# Designing a minibinder against a DUF3168 domain-containing protein

The target is a bacterial DUF3168 domain-containing protein.

Target sequence: MTDWYHHPGPDVTAHYQGIAALLRALPGLRGGVHVGNVPATLPQDTAGRVYPYAVIWAGILSPVPDDDVSGRIYQAGQTGEFTVTVASGDWTWTTGAARDVKHALTDALDGRVKPQRLQQSIAQVMTDPAERPARYYIPLTWTLTDHA

Starting binder sequence: HHIELSPEIIAQLRRLGFNNPDQLEEVADALGGPMTPEKLEEIRRMLISQALFMADDLEDGIEGETEAELRARISARVDDLLRIALAEYYAAQ

A model of the two together, with the target as the first chain:
């Protein structure tokens, strides 16, 4: 008799909800934490500078092959990439908030969230000069790994 | 405006962790044009913020260093860089 255990697949929604909750706890993200979109209007200071905010761009998780299974792949876990873009109307607000995001997410969810360290060590602030109100943003790339 | 970074400025940037060509080009663009007090303060804030962001991923930390001590060390290095940049600007006038 072959009895294939039904492993409840990793709940990717719960992981991204947990990531969002960690970021929403950051007091400096006065523009909020958004998943999969950029809001049309955002809170600003009296000078018209957009307060810092974050956008989570969720990624697809793919199965991690098990070394012990010859000729067959079964789910031992899942891994994938996601991006958190930090943005504001001020260059130094953006780098400060991005640093807070790095501190909040590195090894988060019991080590499931890892920074892509090379990308993050050379990440730089970007801007579109035509965008109004002005935006200074920096994308941070992460690996999310969930083990069965 | 683009300026060429002097070897002395490049050395100071390397102390701050600015090692790749894109980072150096961004600083060259920022240092271009007239050196007003408002511009210098803006560049100072930007350099300190970027250097602090990079410091989390570099292996040059000091054991037991507090956040305030790290900020002071980074700020001192940025101030040294800007002193050199300002001197070079006035020497070129």
């Amino acid at each position: 008799m072959t009895d294939w255990y039904h492993h409840p697949g990793p709940d990717v929604t719960a992981h991204y909800q947990g990531i969002a909750a960690l970021l929403r706890a950051l007091p400096g993200l006065r523009g909020g934490v958004h998943v999969g979109n950029v809001p049309a209007t955002l809170p600003q200071d009296t000078a018209g500078r957009v307060y810092p905010y974050a956008v989570i761009w969720a990624g697809i998780l793919s199965p991690v092959p098990d070394d012990d299974v010859s000729g067959r792949i079964y789910q031992a876990g899942q891994t994938g990439e996601f991006t958190v873009t930090v943005a504001s109307g001020d260059w130094t607000w953006t780098t400060g908030a991005a640093r807070d995001v790095k501190h909040a997410l590195t090894d988060a969810l019991d080590g499931r969230v890892k920074p892509q360290r090379l990308q993050q060590s050379i990440a730089q602030v970007m801007t579109d000069p035509a965008e109004r109100p002005a935006r200074y943003y920096i994308p941070l790339t992460w690996t999310l790994t969930d083990h069965a | 405006h683009h300026i060429e970074l002097s070897p002395e400025i490049i050395a100071q940037l390397r102390r701050l962790g600015f090692n790749n060509p894109d980072q150096l080009e961004e600083v060259a663009d920022a240092l271009g044009g007239p050196m007003t007090p408002e511009k210098l303060e803006e560049i100072r804030r930007m350099l300190i913020s970027q250097a602090l962001f990079m410091a989390d991923d570099l292996e040059d930390g000091i054991e037991g260093e507090t956040e305030a001590e790290l900020r002071a060390r980074i700020s001192a290095r940025v101030d040294d860089l800007l002193r050199i940049a300002l001197a070079e600007y006035y020497a070129a006038q």

Every structure and binding outcome here is a computed prediction; none has been measured.

## The binder's helices

Q: The first candidate changes binder Glu67 to Tyr and Leu70 to Met, in helix 4. The starting design has no reliable placement on the target, so neither residue has known contacts. Do the mutations improve recognition?

A: No, predicted recognition worsens. This candidate cannot be placed reliably either, so no contacts explain the decline.

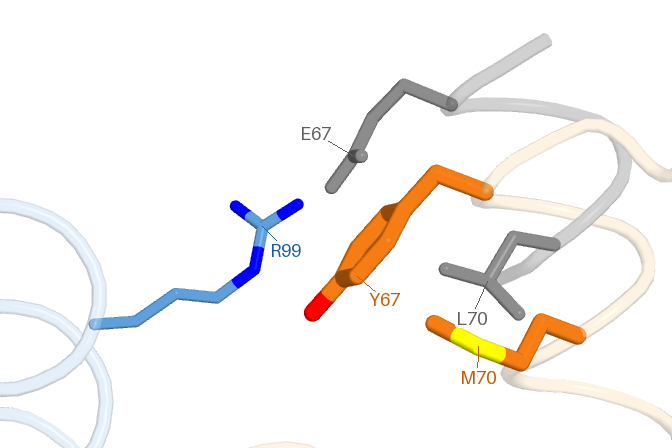
Glu67 to Tyr and Leu70 to Met with target Arg99, showing old side chains in gray, new ones in orange and target residues in blue. These views use one predicted model apiece and draw its polar contacts as dashes; only those that persist from model to model count as bonds in the text.

Q: Still without known contacts, the binder takes Gln23 to Leu and Ala30 to Arg in helix 2, plus Arg45 to Glu in helix 3. Is this affinity-enhancing, affinity-reducing or neutral?

A: Strongly affinity-enhancing in the model, and it becomes the running best. The binder now docks in a defined way: Leu23 packs against target Trp91, Arg30 grazes target Trp91 and Tyr136, and Glu45 brushes target Thr92. A greasy leucine against an aromatic ring plausibly helps, though no mutation is tested alone.

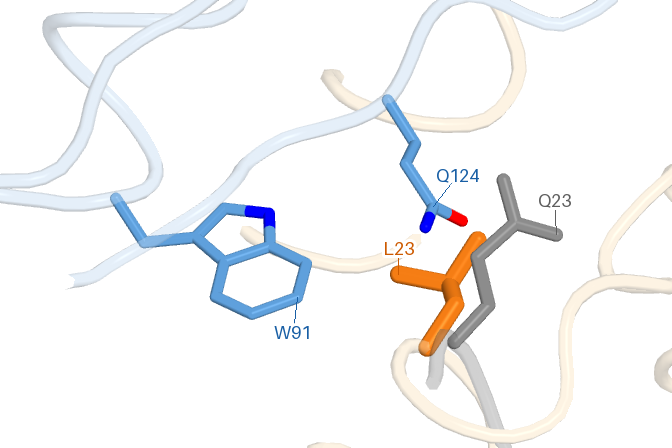
Gln23 to Leu with target Trp91 and Gln124, the old binder overlaid on the new pose.

## Helix 3 and the surface around target Arg99

Q: Next come Asn20 to Glu, Asp56 to Ile and Leu70 to Val. Binder loop residue Asn20 hydrogen-bonds to target Gln124, helix 3's Asp56 pairs with target Arg99 and His103, and Leu70 grazes that arginine. Positive, negative or null for affinity?

A: Most likely very negative, as the model no longer settles on a pose. Isoleucine cannot replace aspartate's salt bridge or hydrogen bond, a possible cause, though the other mutations may contribute.

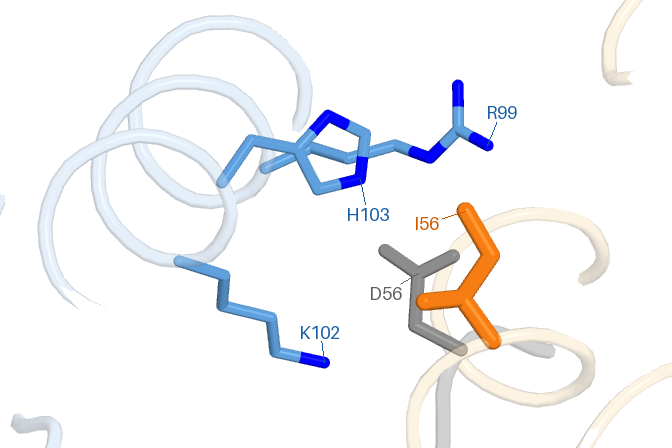
Asp56 to Ile, overlaid on the earlier pose, with target Arg99, Lys102 and His103.

Q: Phe53 to Asp replaces a helix 3 ring nestled among target Ala98, Arg99, Lys102, Ala123, Ile138 and Leu140. Would dropping this candidate mean missing a better binder?

A: No, drop it; predicted binding declines sharply, and docking becomes uncertain. This largely nonpolar pocket probably needs a bulky hydrophobic group, whereas aspartate is small and costly to pull out of water.

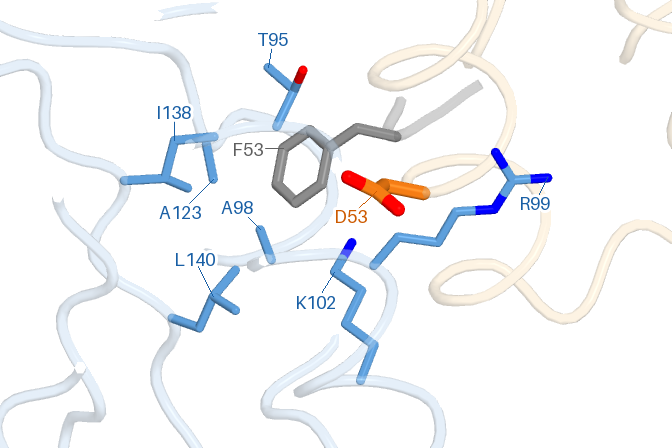
Phe53 to Asp with target Ala98, Arg99, Lys102, Ala123, Ile138 and Leu140.

Q: In binder helix 3, Met46 rests against target Trp91, while Asp56 engages target Arg99 and His103. Do Met46 to Phe and Asp56 to Arg confer improved recognition?

A: No, modelled recognition is far worse, with no dependable pose. The new arginine would face target Arg99, likely turning attraction into repulsion. The phenylalanine's effect cannot be separated out.

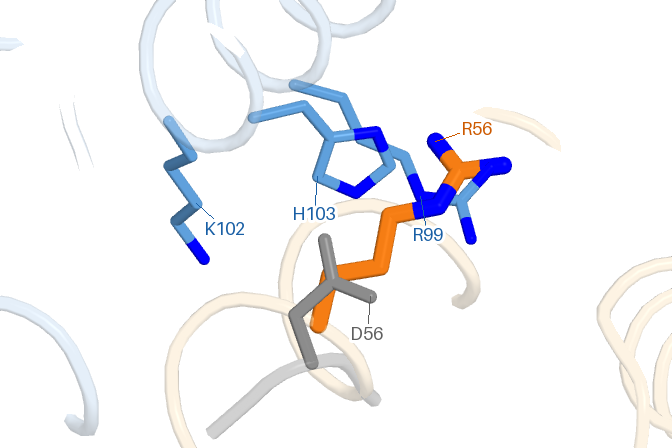
Asp56 to Arg, superimposed on the earlier pose, with target Arg99, Lys102 and His103.

Q: Binder Leu52 meets target Arg99 through packing and a backbone hydrogen bond, and binder Glu67 forms a salt bridge with it. How should Leu52 to Asp with Glu67 to Gln be classified?

A: Severely affinity-reducing, by prediction, and the binder loses its defined placement. An added acid near arginine sounds attractive, but it may not repay the loss of both nonpolar packing and an existing charge pair.

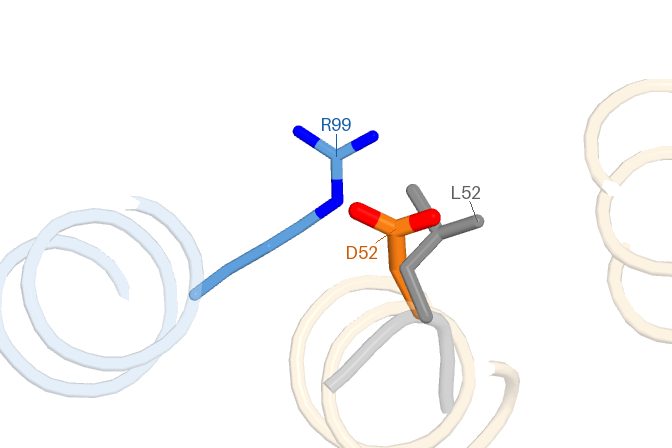
Leu52 to Asp with target Arg99.

Q: Asp57, in binder helix 3, forms salt bridges with target Lys102 and Arg117 and leans on Ser121. How does Asp57 to Gln rate for affinity?

A: Negative, the model suggests. Glutamine keeps the Ser121 contact and hydrogen-bonds to Lys102, but both salt bridges go, as does binder Asp56's hydrogen bond to target His103. This basic patch appears to prefer a full negative charge.

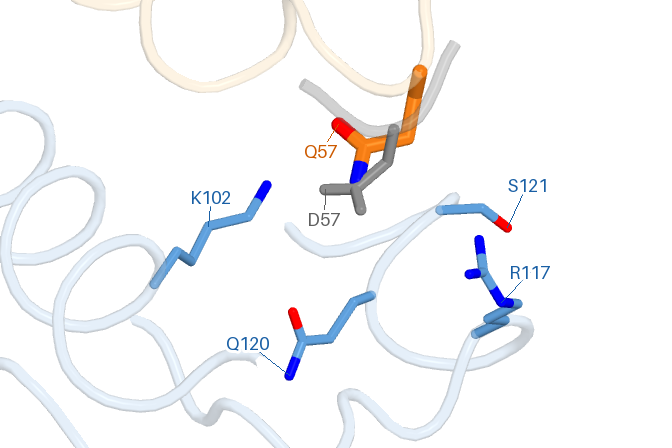
Asp57 to Gln with target Lys102, Arg117, Gln120 and Ser121.

Q: Leu52 to Tyr and Asp56 to Tyr replace two binder residues that hold target Arg99, the second also reaching His103. Would skipping this pair mean missing a better binder?

A: No, computed binding falls steeply, leaving no trustworthy pose. Two large rings may crowd the arginine, and neither supplies the lost charge.

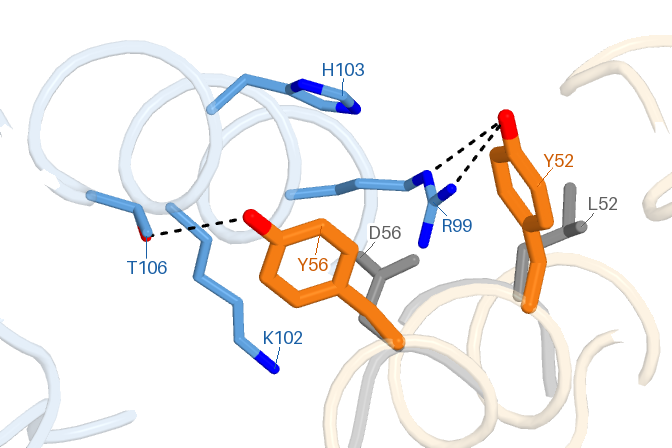
Leu52 to Tyr and Asp56 to Tyr with target Arg99, Lys102, His103 and Thr106.

## The rim near target Gln124

Q: Asp22, in binder helix 2, only skims target Gln124. Does Asp22 to Gln improve recognition?

A: Yes, predicted recognition improves, and the mutation joins the running best. Gln22 makes no lasting target contact in this candidate, so the contacts leave the gain unexplained.

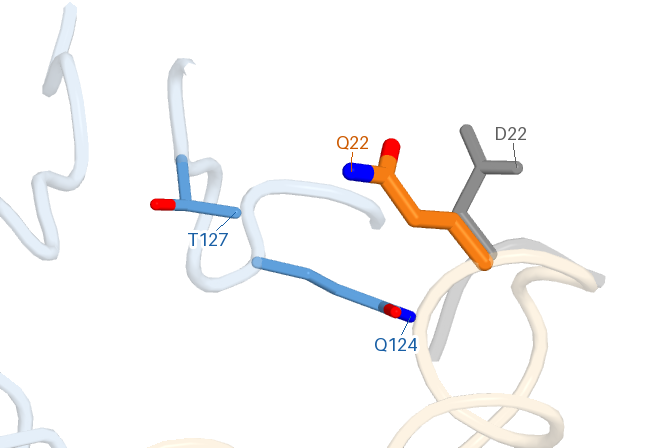
Asp22 to Gln with target Gln124 and Thr127.

Q: This candidate combines Asn20 to Ser, Gln22 to Ala and Asp57 to Gln. In the running best, Asn20 lies against target Gln124, Gln22 has no steady partner, and Asp57 meets target Lys102 and Ser121. Enhancing, reducing or neutral?

A: Strongly affinity-reducing in the model. Ser20 hydrogen-bonds to target Gln124 and Gln57 to the backbone of target Gln120, but the Lys102 salt bridge disappears. So do hydrogen bonds from binder Ser49 and Gln50 to target Gly96 and Trp91, respectively. The losses apparently outweigh the gains.

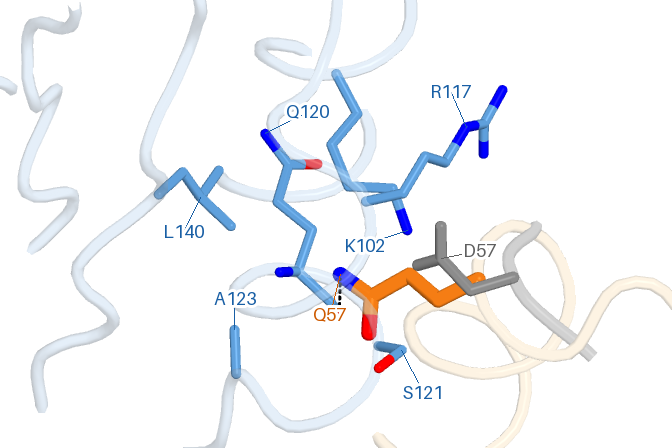
Asp57 to Gln with target Lys102, Arg117, Gln120, Ser121, Ala123 and Leu140.

## Where helices 3 and 4 meet the target

Q: Binder Glu45 and Leu70 lightly touch target Thr92 and Arg99, respectively, and binder Arg71 puts a like charge near that arginine. How do Glu45 to Ala, Leu70 to Ile and Arg71 to Gln rate together?

A: Negative for predicted affinity, most likely. All three new residues make only glancing contacts. Removing an apparent repulsion does not deliver a gain in this combination, and the contacts do not show why.

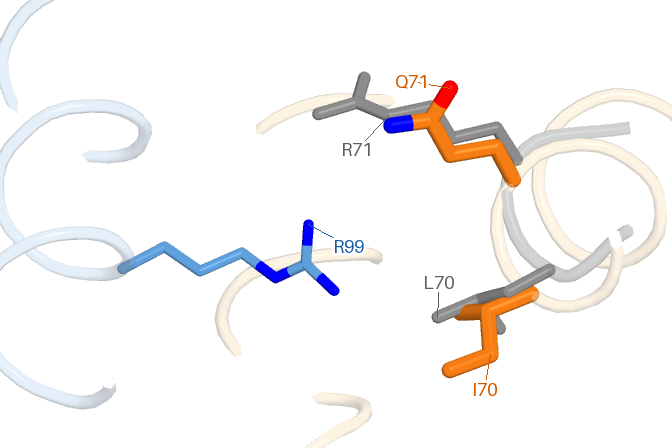
Arg71 to Gln and Leu70 to Ile with target Arg99.

Q: Asp56 to Gln and Glu67 to Trp replace the binder's two salt-bridge partners for target Arg99, one of which also bonds to His103. Would leaving this candidate out sacrifice a better binder?

A: No, binding is expected to be far weaker, and the model cannot place the binder reliably. Both replacements are neutral, which probably leaves the arginine's charge uncompensated.

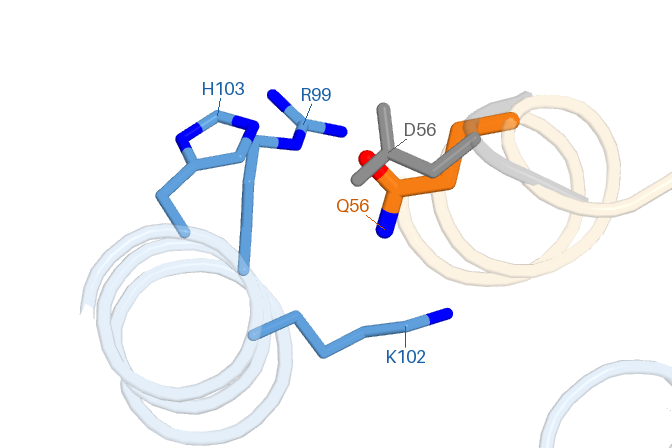
Asp56 to Gln with target Arg99, Lys102 and His103.

Q: Binder Phe53 fills the pocket by target Ile138 and Leu140, while its neighbor Met54 brushes target Ser121 and Ala123. Do Phe53 to Asp and Met54 to Gly improve recognition?

A: No, predicted recognition worsens greatly, and no clear pose remains. Phe53 to Asp does that alone, so it could account for the result; flexible glycine may also loosen the helix.

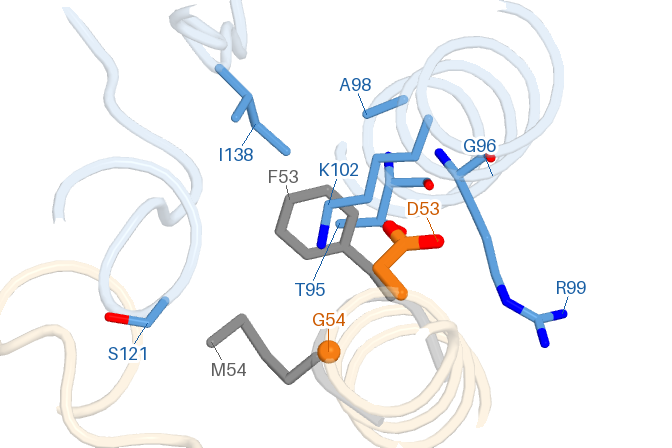
Phe53 to Asp and Met54 to Gly, overlaid on the earlier pose, with target Ala98, Arg99, Lys102, Ser121 and Ile138.

## Helix 3 and its surroundings

Q: Neither Asp29, in binder helix 2, nor Glu59, in the loop after helix 3, consistently touches the target. How should Asp29 to Arg with Glu59 to Asp be classified?

A: Affinity-enhancing, by prediction, and both enter the running best. Neither new residue has a steady target contact. A change in overall charge or loop shape might matter, but the contacts offer no explanation.

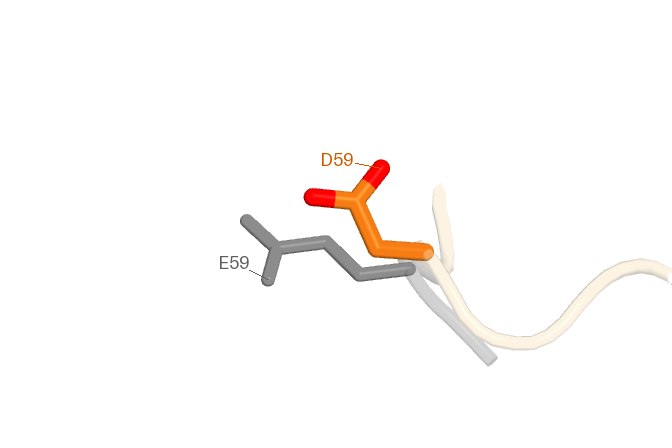
Glu59 to Asp, with no target residue close enough to draw.

Q: Binder Asp57 now bridges target Lys102 and Arg117 and rests against Gln120 and Ser121, while binder loop residue Gly61 has no regular partner. Is Asp57 to Gln with Gly61 to Arg positive, negative or null?

A: Strongly negative for computed affinity. Gln57 trades the salt bridges for hydrogen bonds, and Arg61 brings positive charge near target Arg99. Binder Ser49 gains packing with target Thr92, but binder Phe53 loses its hold on Lys102, and binder Asn20 its bond to target Gln124. Repulsion plausibly compounds the lost attraction.

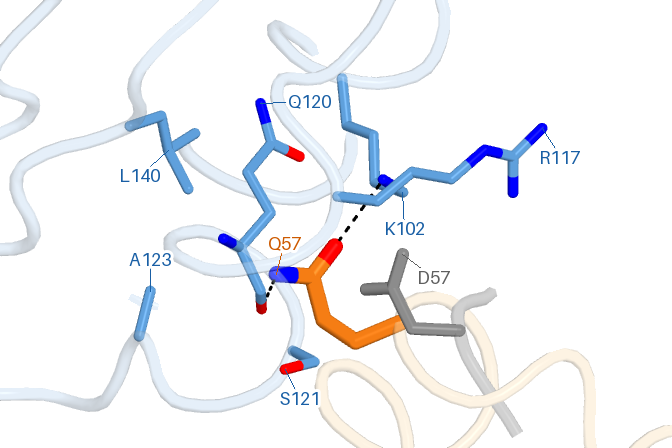
Asp57 to Gln with target Lys102, Arg117, Gln120, Ser121, Ala123 and Leu140.

Q: In binder helix 3, Gln50 hydrogen-bonds to target Trp91, Ala51 has no stable contact, and Asp57 pairs with target Lys102 and Arg117. Would passing over Gln50 to Asn, Ala51 to Gly and Asp57 to Gln mean missing a better binder?

A: No, modelled binding declines. Asn50 keeps the hydrogen bond and packs against target Trp91 and Thr95, and binder Asn20, Gln22 and Glu26 gain contacts too. Yet Gln57 again offers hydrogen bonds in place of salt bridges, and binder Phe53 loses contact with Lys102. Extra contacts seemingly cannot make up for that, and glycine may add a cost.

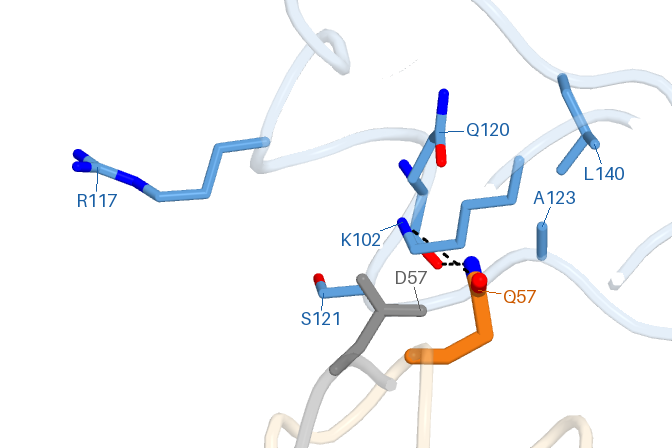
Asp57 to Gln with target Lys102, Arg117, Gln120, Ser121, Ala123 and Leu140.

## The whole interface

The overall best carries Asp22 to Gln, Gln23 to Leu, Asp29 to Arg, Ala30 to Arg, Arg45 to Glu and Glu59 to Asp. It has a confidently modelled interface and is predicted to bind far better than the start.

Final sequence: HHIELSPEIIAQLRRLGFNNPQLLEEVARRLGGPMTPEKLEEIREMLISQALFMADDLDDGIEGETEAELRARISARVDDLLRIALAEYYAAQ

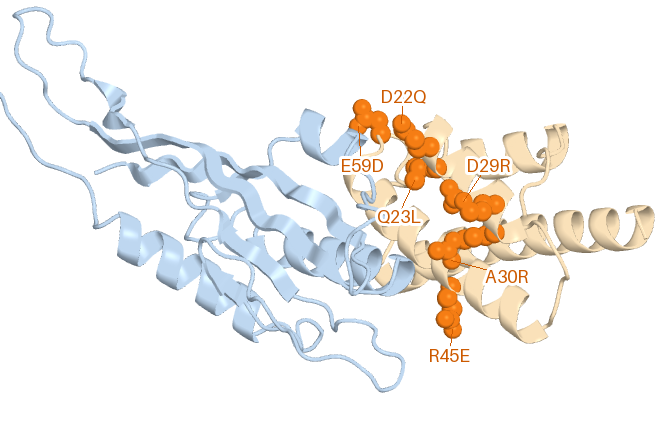
The final complex, with the target pale blue, the binder pale orange and side chains that differ from the start as orange spheres.

The predictions favor hydrophobic anchors flanked by acids. Binder position 53 suits a large nonpolar side chain, here phenylalanine, in the pocket lined by target Ala98, Ala123, Ile138 and Leu140. Binder Leu23 and Met46 cover target Trp91, while binder Ser49 and Gln50 add hydrogen bonds nearby.

The target's basic residues appear to want negative partners: binder Asp57 for Lys102 and Arg117, and binder Asp56 and Glu67 for Arg99, with binder Leu52 packed alongside. The evidence is cleanest for Phe53 and Asp57, each mutated alone.

The predictions argue against putting charge in the pocket, neutralizing those acids, or adding bulk or positive charge around target Arg99, although that last warning rests on combined mutations. They leave room for gains at peripheral positions, even where no direct contact accounts for them.